The target was a bacterial JAB domain-containing protein, or possibly one domain of it. Its site combined helical surface, strand residues and neighbouring loops, mixing hydrophobic side chains with charged ones. No measurements enter this account: structures and outcomes alike were computed.

Target sequence: MTSPMFPAIDTWILPQAAVAASLEEMAIDGRAGNEGIVLWLGRREGRVAEVTHVVRLRGPLVAKAPDLLTVDSVLFADVADLAFELGVRLVGQVHSHGPFAGVRFSRTDHTYGLRVPSYLSAVAPDYALNPDTQAIDFGFHVFEPSTDAAGCYRLLNTDEVRTRILTPADRVVQVLSVGEDPCEP

Starting minibinder, 88 residues: MKKKILEKLYKKLKKKFAENEEIVKKAEEIYKADLKLAERFGFPAETLLILFYPSLSNYSEEVKKDPEKRKIVEKIIDEFLKEVEKLE

Predicted structure:
């Protein structure tokens, strides 16, 4: 059934700045040969969700490997505290795959993906190492609940991405860090 | 329902690993974190269970180091996942 925290979403506003910030963060891990991840926070109005914040996950409570990512519930809860303070909600995420893995969810991605209706979970190609990667190059998956089975993530086709994932060029986003963050300018 | 399921899971893990304070302490931390996620992000029970397994298996030193303990944790969480799926 539906959760009041995750109503059905038809359209996502994912600013180009959010895509760029996401690629920049994940590329740090990609240069080390590992998958990376960021979370997307934002607001909804009706059936439209807008990403307003990109969350960098740092410190020991996120583990990044060539073909595996894990995030401790404690780190997620810290993100939830920050989101509550800012008046935003969890909209989705992107994680990266290495070369040759493509942008479809792996079996592990399906097994351990958050099972929240309309959660937007994207896969970026090539360890996010190409800064010219565009949103259309991501594999966008949306969690679809089912009345007669466990729900599943469905990969949006190109036409759906073009019409449902809007990427305005002139919106700013805020970039946040959660976890043990080294001092950096 | 989410809170009761998490409480039952925590109690089962606490009983199963009663001789290991580090595992029990980490399981309690995850339990409290998942309660917050349920409240603030509205995560459904199956999502909270899916997060619990890697949180315990990769971030408790004692579970991380021991494949047999990792299998025990996986089995327990799978049992709870199957019970949640039957409710749907």
């Amino acid at each position: 059934m539906t959760s009041p925290m995750f109503p059905a979403i038809d359209t996502w506003i994912l600013p180009q700045a959010a895509v760029a910030a996401s690629l920049e963060e994940m590329a740090i891990d990609g240069r080390a040969g590992n998958e990376g991840i960021v979370l997307w926070l934002g607001r909804r109005e009706g059936r439209v969700a807008e990403v307003t914040h990109v969350v960098r996950l740092r410190g020991p409570l996120v583990a990044k490997a060539p073909d595996l990512l894990t995030v401790d519930s404690v780190l997620f809860a810290d993100v939830a505290d920050l989101a509550f303070e800012l008046g935003v909600r969890l909209v989705g995420q992107v994680h990266s795959h290495g070369p040759f893995a493509g942008v479809r969810f792996s079996r592990t991605d399906h097994t351990y993906g958050l099972r929240v209706p309309s959660y937007l979970s994207a896969v970026a190609p090539d360890y996010a190492l190409n800064p010219d990667t565009q949103a259309i190059d991501f594999g966008f998956h949306v969690f679809e609940p089912s009345t007669d089975a466990a729900g599943c993530y469905r990969l949006l086709n190109t036409d759906e991405v073009r019409t449902r994932i809007l990427t305005p060029a002139d919106r700013v986003v805020q970039v946040l860090s959660v976890g043990e963050d080294p001092c950096e300018p | 329902m989410k809170k009761k399921i998490l409480e039952k899971l925590y109690k089962k893990l606490k009983k199963k690993f009663a001789e290991n304070e580090e595992i029990v302490k980490k399981a309690e931390e995850i339990y409290k974190a998942d309660l917050k996620l349920a409240e603030r992000f509205g995560f459904p029970a199956e999502t909270l269970l899916i997060l619990f397994y890697p949180s315990l298996s990769n971030y408790s030193e004692e579970v991380k180091k021991d494949p047999e303990k990792r299998k025990i944790v996986e089995k327990i969480i799978d049992e709870f996942l199957k019970e949640v799926e039957k409710l749907e």

The binder met the site mainly through its second and third helices and the loop between them. Each design was made from, and compared with, the best so far, called the template. Every swap was in the binder, and target residues are identified as such.

The first design had leucine in place of Phe41, glutamine in place of Tyr59 and aspartate in place of Glu85. The change was predicted to hurt binding. In the second helix, Leu41 no longer reached the target's Val79 and Ala83. In the third, Gln59 hydrogen-bonded to the target's Asp72 but gave up the tyrosine's bonds to Thr70 and the nearby backbone. Position 85 had hardly been involved, so the lost rings probably mattered more.

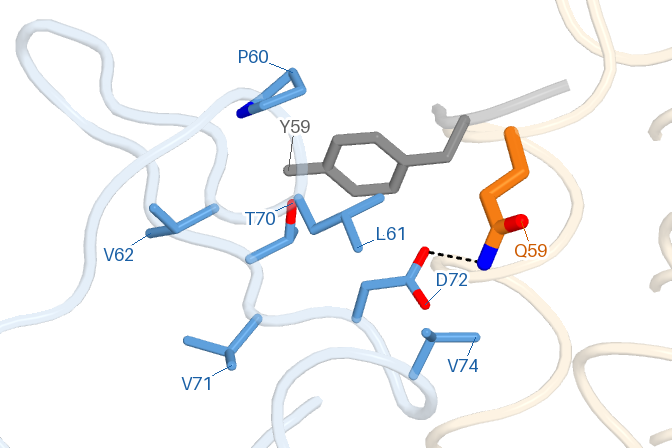
Glutamine in place of Tyr59 by the target's Leu61, Thr70 and Asp72, with the old side chain gray, the new one orange and target residues blue. Each close-up shows one of several predicted models, with close polar atoms joined by dashes; a bond that most other predictions lack is treated as absent in the text.

With asparagine in place of Asp34 and phenylalanine in place of Tyr59, the bottom line was improved predicted binding. Asn34, in the second helix, kept the hydrogen bond to the target's Ser73. Phe59 traded the hydroxyl's bonds for broader packing across the target's Leu61, Val62, Ala63, Thr70 and Asp72. That surface may suit a plain ring, though removing a negative charge near the target's Asp72 could also have helped. This design became the template.

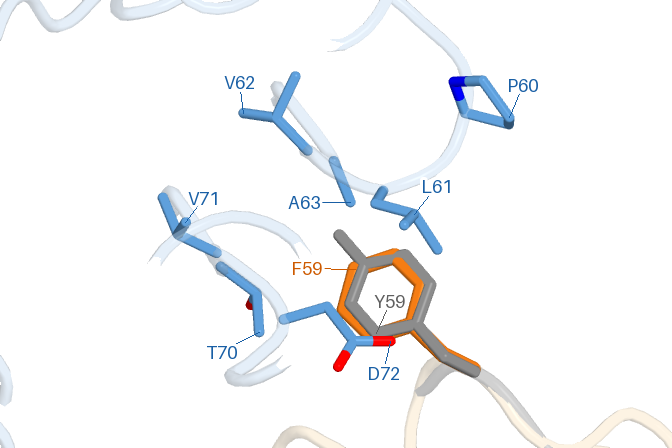
Phenylalanine in place of Tyr59 beside the target's Leu61, Val62, Ala63 and Thr70.

Leucine in place of Ala33, phenylalanine in place of Leu51 and lysine in place of Ser55 gave a design computed to be far worse than the template. It had no reliable placement on the target. Ala33 had rested against the target's Ser73 and Val74, Leu51 against Phe76 and Leu114, and Ser55 had hydrogen-bonded to Ser73. All three grew, so crowding was a plausible cause.

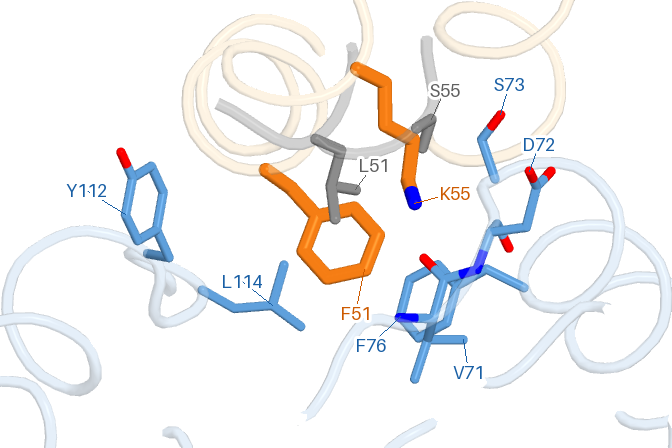
Lysine in place of Ser55 and phenylalanine in place of Leu51, near the target's Ser73, Phe76 and Leu114.

Carrying tyrosine in place of Asn34 and isoleucine in place of Phe59, the modelled complex appeared far less stable. Its arrangement was uncertain. Tyrosine may have been too bulky for the hydrogen bond to the target's Ser73, and branched isoleucine may have been a poor substitute for a flat ring.

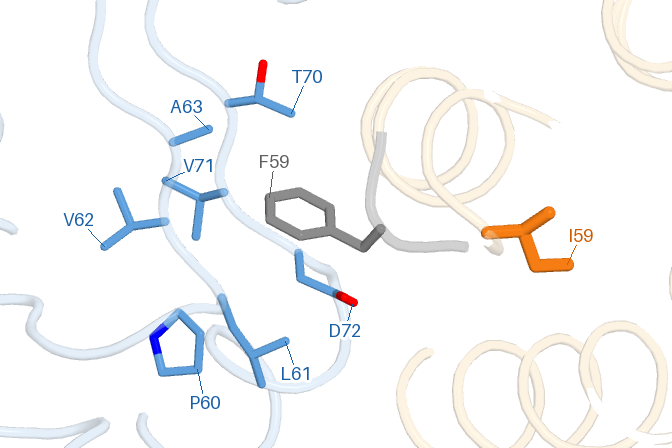
Isoleucine in place of Phe59, laid onto the earlier pose near the target's Leu61, Ala63 and Thr70.

Histidine in place of Phe41, leucine in place of Phe43 and isoleucine in place of Tyr53 were together predicted to be strongly affinity-reducing. His41 hydrogen-bonded to the target's Asp81 but left Val79, Ala83 and Leu90. In the loop, Phe43 had covered the target's Leu90, Leu114 and Val116, whereas leucine only grazed Val116. Ile53 gained packing on the target's Tyr112, apparently too little to repay the uncovered hydrophobic surface.

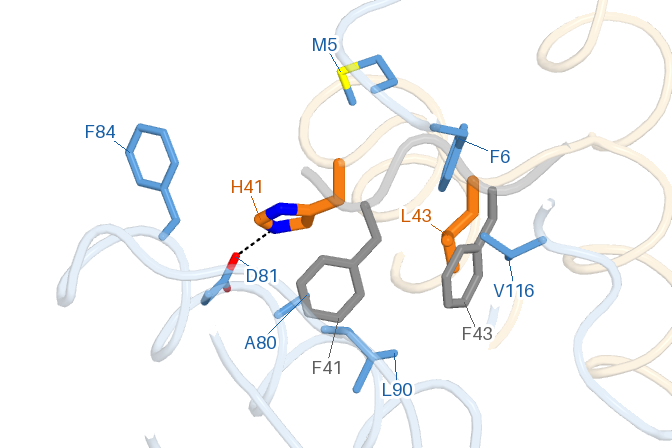
Histidine in place of Phe41 and leucine in place of Phe43, with the target's Asp81, Leu90 and Val116.

Glutamate in place of both Lys26 and Ile30, with tyrosine in place of Leu37, was predicted to hurt binding badly. No dependable pose emerged. Lys26 had formed a salt bridge with the target's Asp72, and Ile30 lay close by, so both glutamates risked repulsion. Tyrosine may also have overfilled Leu37's space against the target's Phe76 and Ala77.

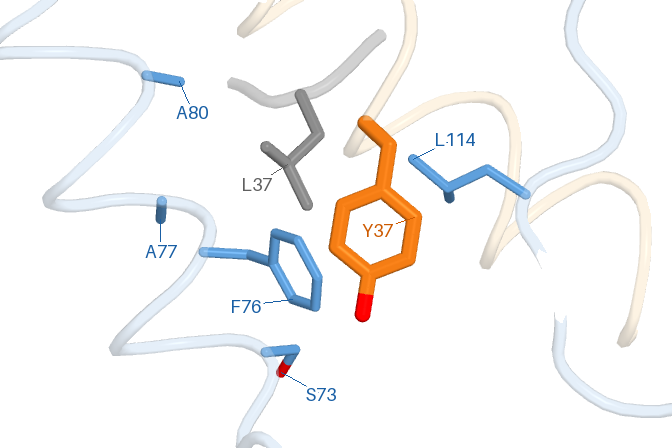
Tyrosine in place of Leu37 near the target's Phe76 and Ala77.

For proline in place of Glu21, leucine in place of Pro54 and asparagine in place of Leu87, the verdict was improved predicted binding. Positions 21 and 87 had no lasting target contact before or after. Pro54 had only brushed the target's Thr70, whereas Leu54 packed against Tyr112, as Tyr53 now did too. Added hydrophobic contact and removal of a proline from the third helix were plausible reasons, though neither was isolated. All three swaps entered the template.

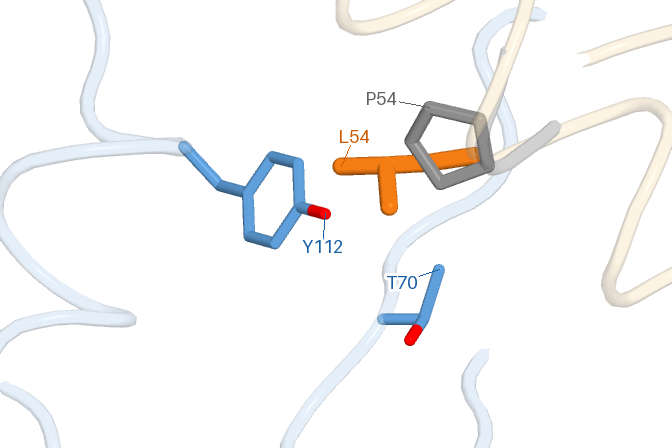
Leucine in place of Pro54 with the target's Thr70 and Tyr112.

Aspartate in place of Asn34, valine in place of Leu54 and serine in place of Phe59 were computed to be worse than the template. Asp34 still bonded to the target's Ser73, and Val54 touched both Thr70 and Tyr112. Ser59, however, abandoned nearly all the ring's contacts, the likeliest cause, and Lys26 lost its salt bridge.

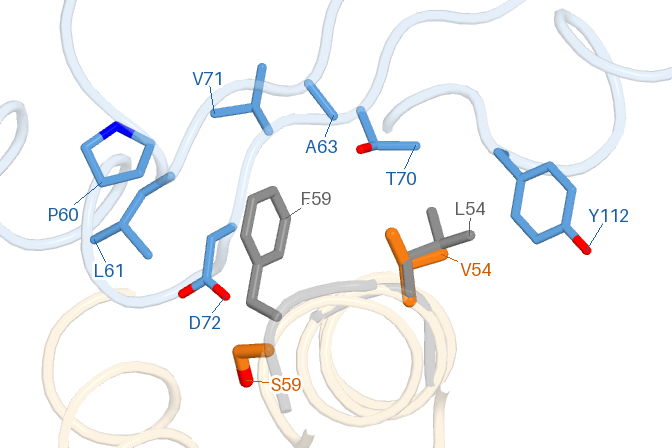
Serine in place of Phe59 and valine in place of Leu54, near the target's Leu61, Thr70 and Tyr112.

With glutamate in place of Arg40, glutamine in place of Gly42 and aspartate in place of Glu46, the predicted complex looked much less stable. The binder could not be placed with confidence. Arg40 had paired with the target's Asp81, which glutamate would tend to repel. The loop may also have needed glycine's flexibility, and Asp46 offered less reach toward the target's Arg115.

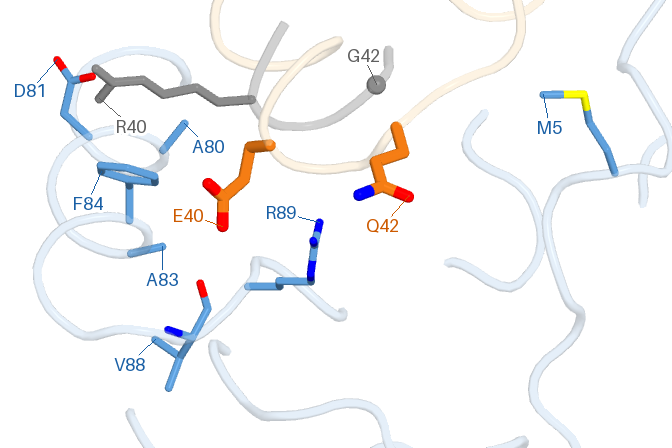
Glutamate in place of Arg40 and glutamine in place of Gly42, near the target's Met5, Asp81 and Phe84.

Tyrosine in place of Phe41 and proline in place of Phe43 were rated sharply affinity-reducing in the prediction. The pose was unresolved. Both phenylalanines had met hydrophobic surface around the target's Leu90. Tyrosine brought a polar hydroxyl there, while proline removed an aromatic ring and may have distorted the loop.

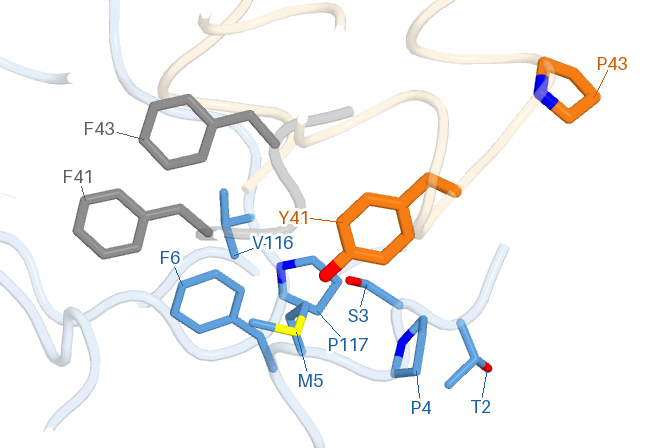
Tyrosine in place of Phe41 and proline in place of Phe43, laid onto the earlier pose near the target's Met5, Phe6 and Val116.

The change to isoleucine in place of Tyr53, glutamine in place of Ser55 and asparagine in place of Phe59 was expected to hurt binding greatly. Ile53 lost the target's Tyr112. Gln55 bonded to the backbone of the target's Val71 and Ser73, and Asn59 to Asp72, but the ring's packing vanished, as did contacts from Lys26 and Leu37. New hydrogen bonds seemingly could not compensate.

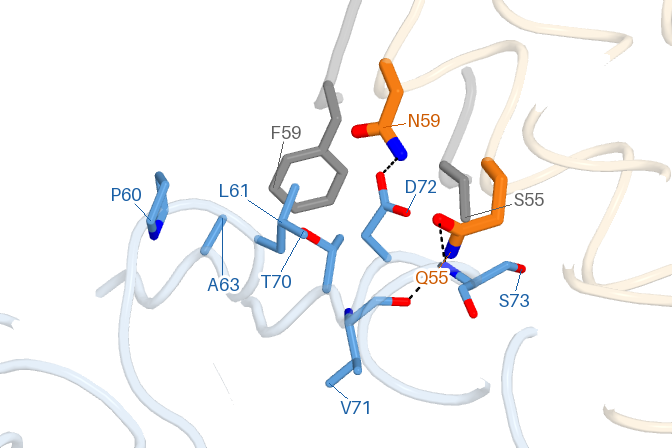
Asparagine in place of Phe59 and glutamine in place of Ser55, beside the target's Val71, Asp72 and Ser73.

The bottom line on isoleucine in place of Arg40 and glutamine in place of Glu46 was essentially unchanged predicted binding. Ile40 lost the salt bridge to the target's Asp81 but still lay against Ala80 and Phe84, and Gln46 kept its contact with Arg115. Neither charge seemed essential. The template stayed.

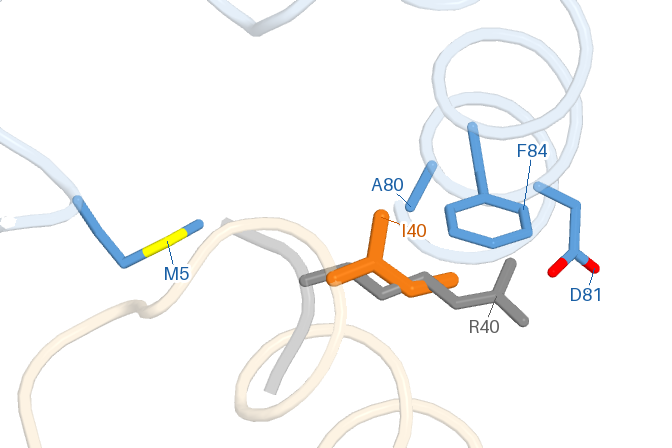
Isoleucine in place of Arg40 by the target's Ala80, Asp81 and Phe84.

Phenylalanine in place of Arg40, with histidine in place of both Phe41 and Phe59, was computed to be far worse than the template. No trustworthy complex was obtained. Since position 40 had tolerated a hydrophobic residue, suspicion fell on the smaller, more polar histidine rings at two broad packing sites.

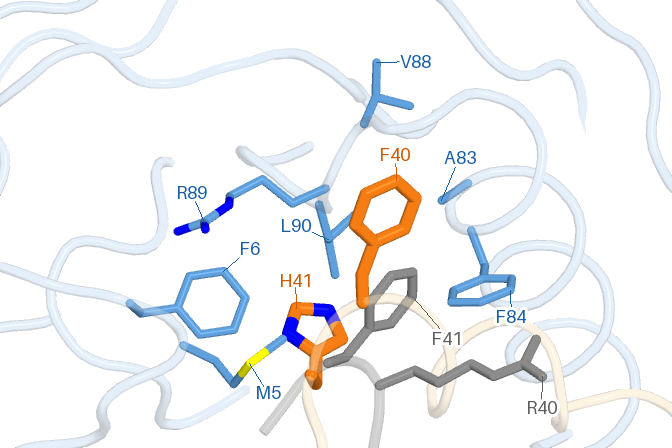
Histidine in place of Phe41 and phenylalanine in place of Arg40, laid onto the earlier pose near the target's Ala83, Phe84 and Leu90.

Carrying tyrosine in place of Arg40 and glutamine in place of Asn58, the modelled complex appeared about as stable as the template's. Tyr40 retained only the target's Ala80, while Gln58 touched Thr70 as asparagine had. Position 40 again seemed permissive, but neither swap was kept.

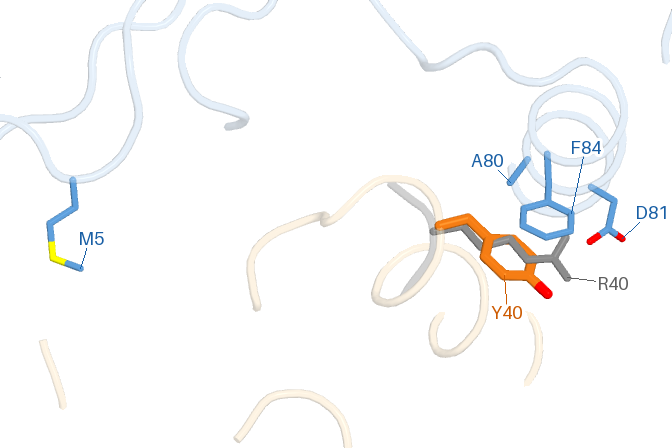
Tyrosine in place of Arg40 near the target's Ala80, Asp81 and Phe84.

Tyrosine in place of Phe41 and arginine in place of Glu46 were jointly predicted to be affinity-reducing. Tyr41 touched the target's Arg89 but lost Val79 and Ala83, and Arg46 put a positive charge beside the target's Arg115. Either could have been responsible. Because this design held a pose with Tyr41, the earlier loss of pose more likely involved Pro43.

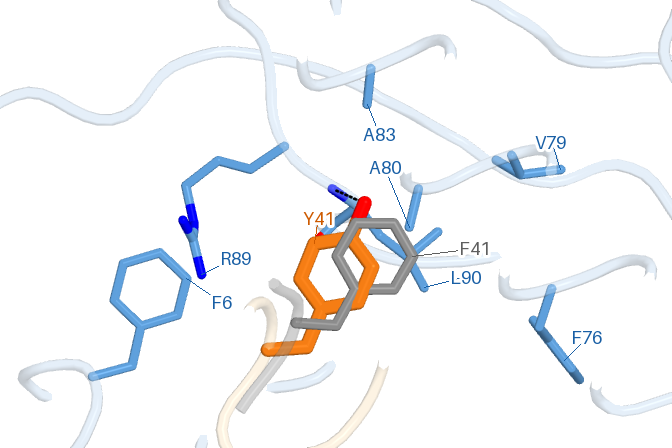
Tyrosine in place of Phe41 among the target's Val79, Ala83, Arg89 and Leu90.

The change to valine in place of Ala33 and proline in place of Arg40 was predicted to hurt binding severely. Val33 added contact with the target's Ala77, but Pro40 made no steady contact, and Lys36 and Leu37 lost some of theirs. Proline probably disturbed the second helix, although valine could have wedged it away.

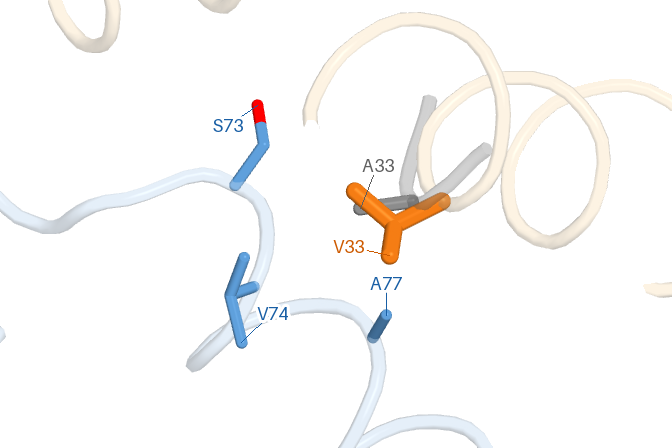
Valine in place of Ala33 against the target's Ser73, Val74 and Ala77.

The best design overall carried Pro21, Asn34, Leu54, Phe59 and Asn87. It ranked far above the start in predicted binding, with a confidently modelled interface.

Final sequence: MKKKILEKLYKKLKKKFAENPEIVKKAEEIYKANLKLAERFGFPAETLLILFYLSLSNFSEEVKKDPEKRKIVEKIIDEFLKEVEKNE

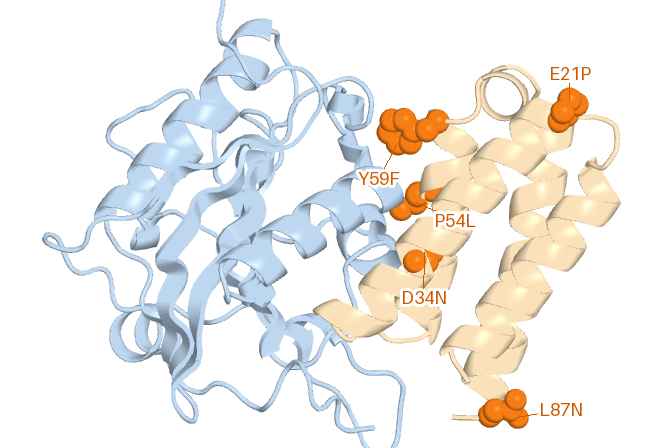
The final complex, with the target pale blue, the binder pale orange and side chains that differ from the start as orange spheres.

The predictions favored hydrophobic coverage, although swaps always came in groups and individual roles remained inferences. They preferred phenylalanine at binder position 41 against the target's Val79, Ala80, Ala83 and Leu90, at 43 against Leu90, Leu114 and Val116, and at 59 across Leu61 to Ala63 and Thr70. Leucines at 37 and 51 covered the target's Phe76, and Tyr53 and Leu54 met its Tyr112. Around the target's Ser73, the favored binder residues were compact: Ala33 and the hydrogen-bonding Asn34 and Ser55. Lys26 and Lys36 complemented the target's Asp72 and Asp81, while positions 40, 46 and 58 allowed some variety.

The predictions disfavored designs that replaced the phenylalanines with smaller or polar residues, added bulk near the target's Ser73, placed like charges beside its Asp72, Asp81 or Arg115, or put proline at binder position 40 or 43.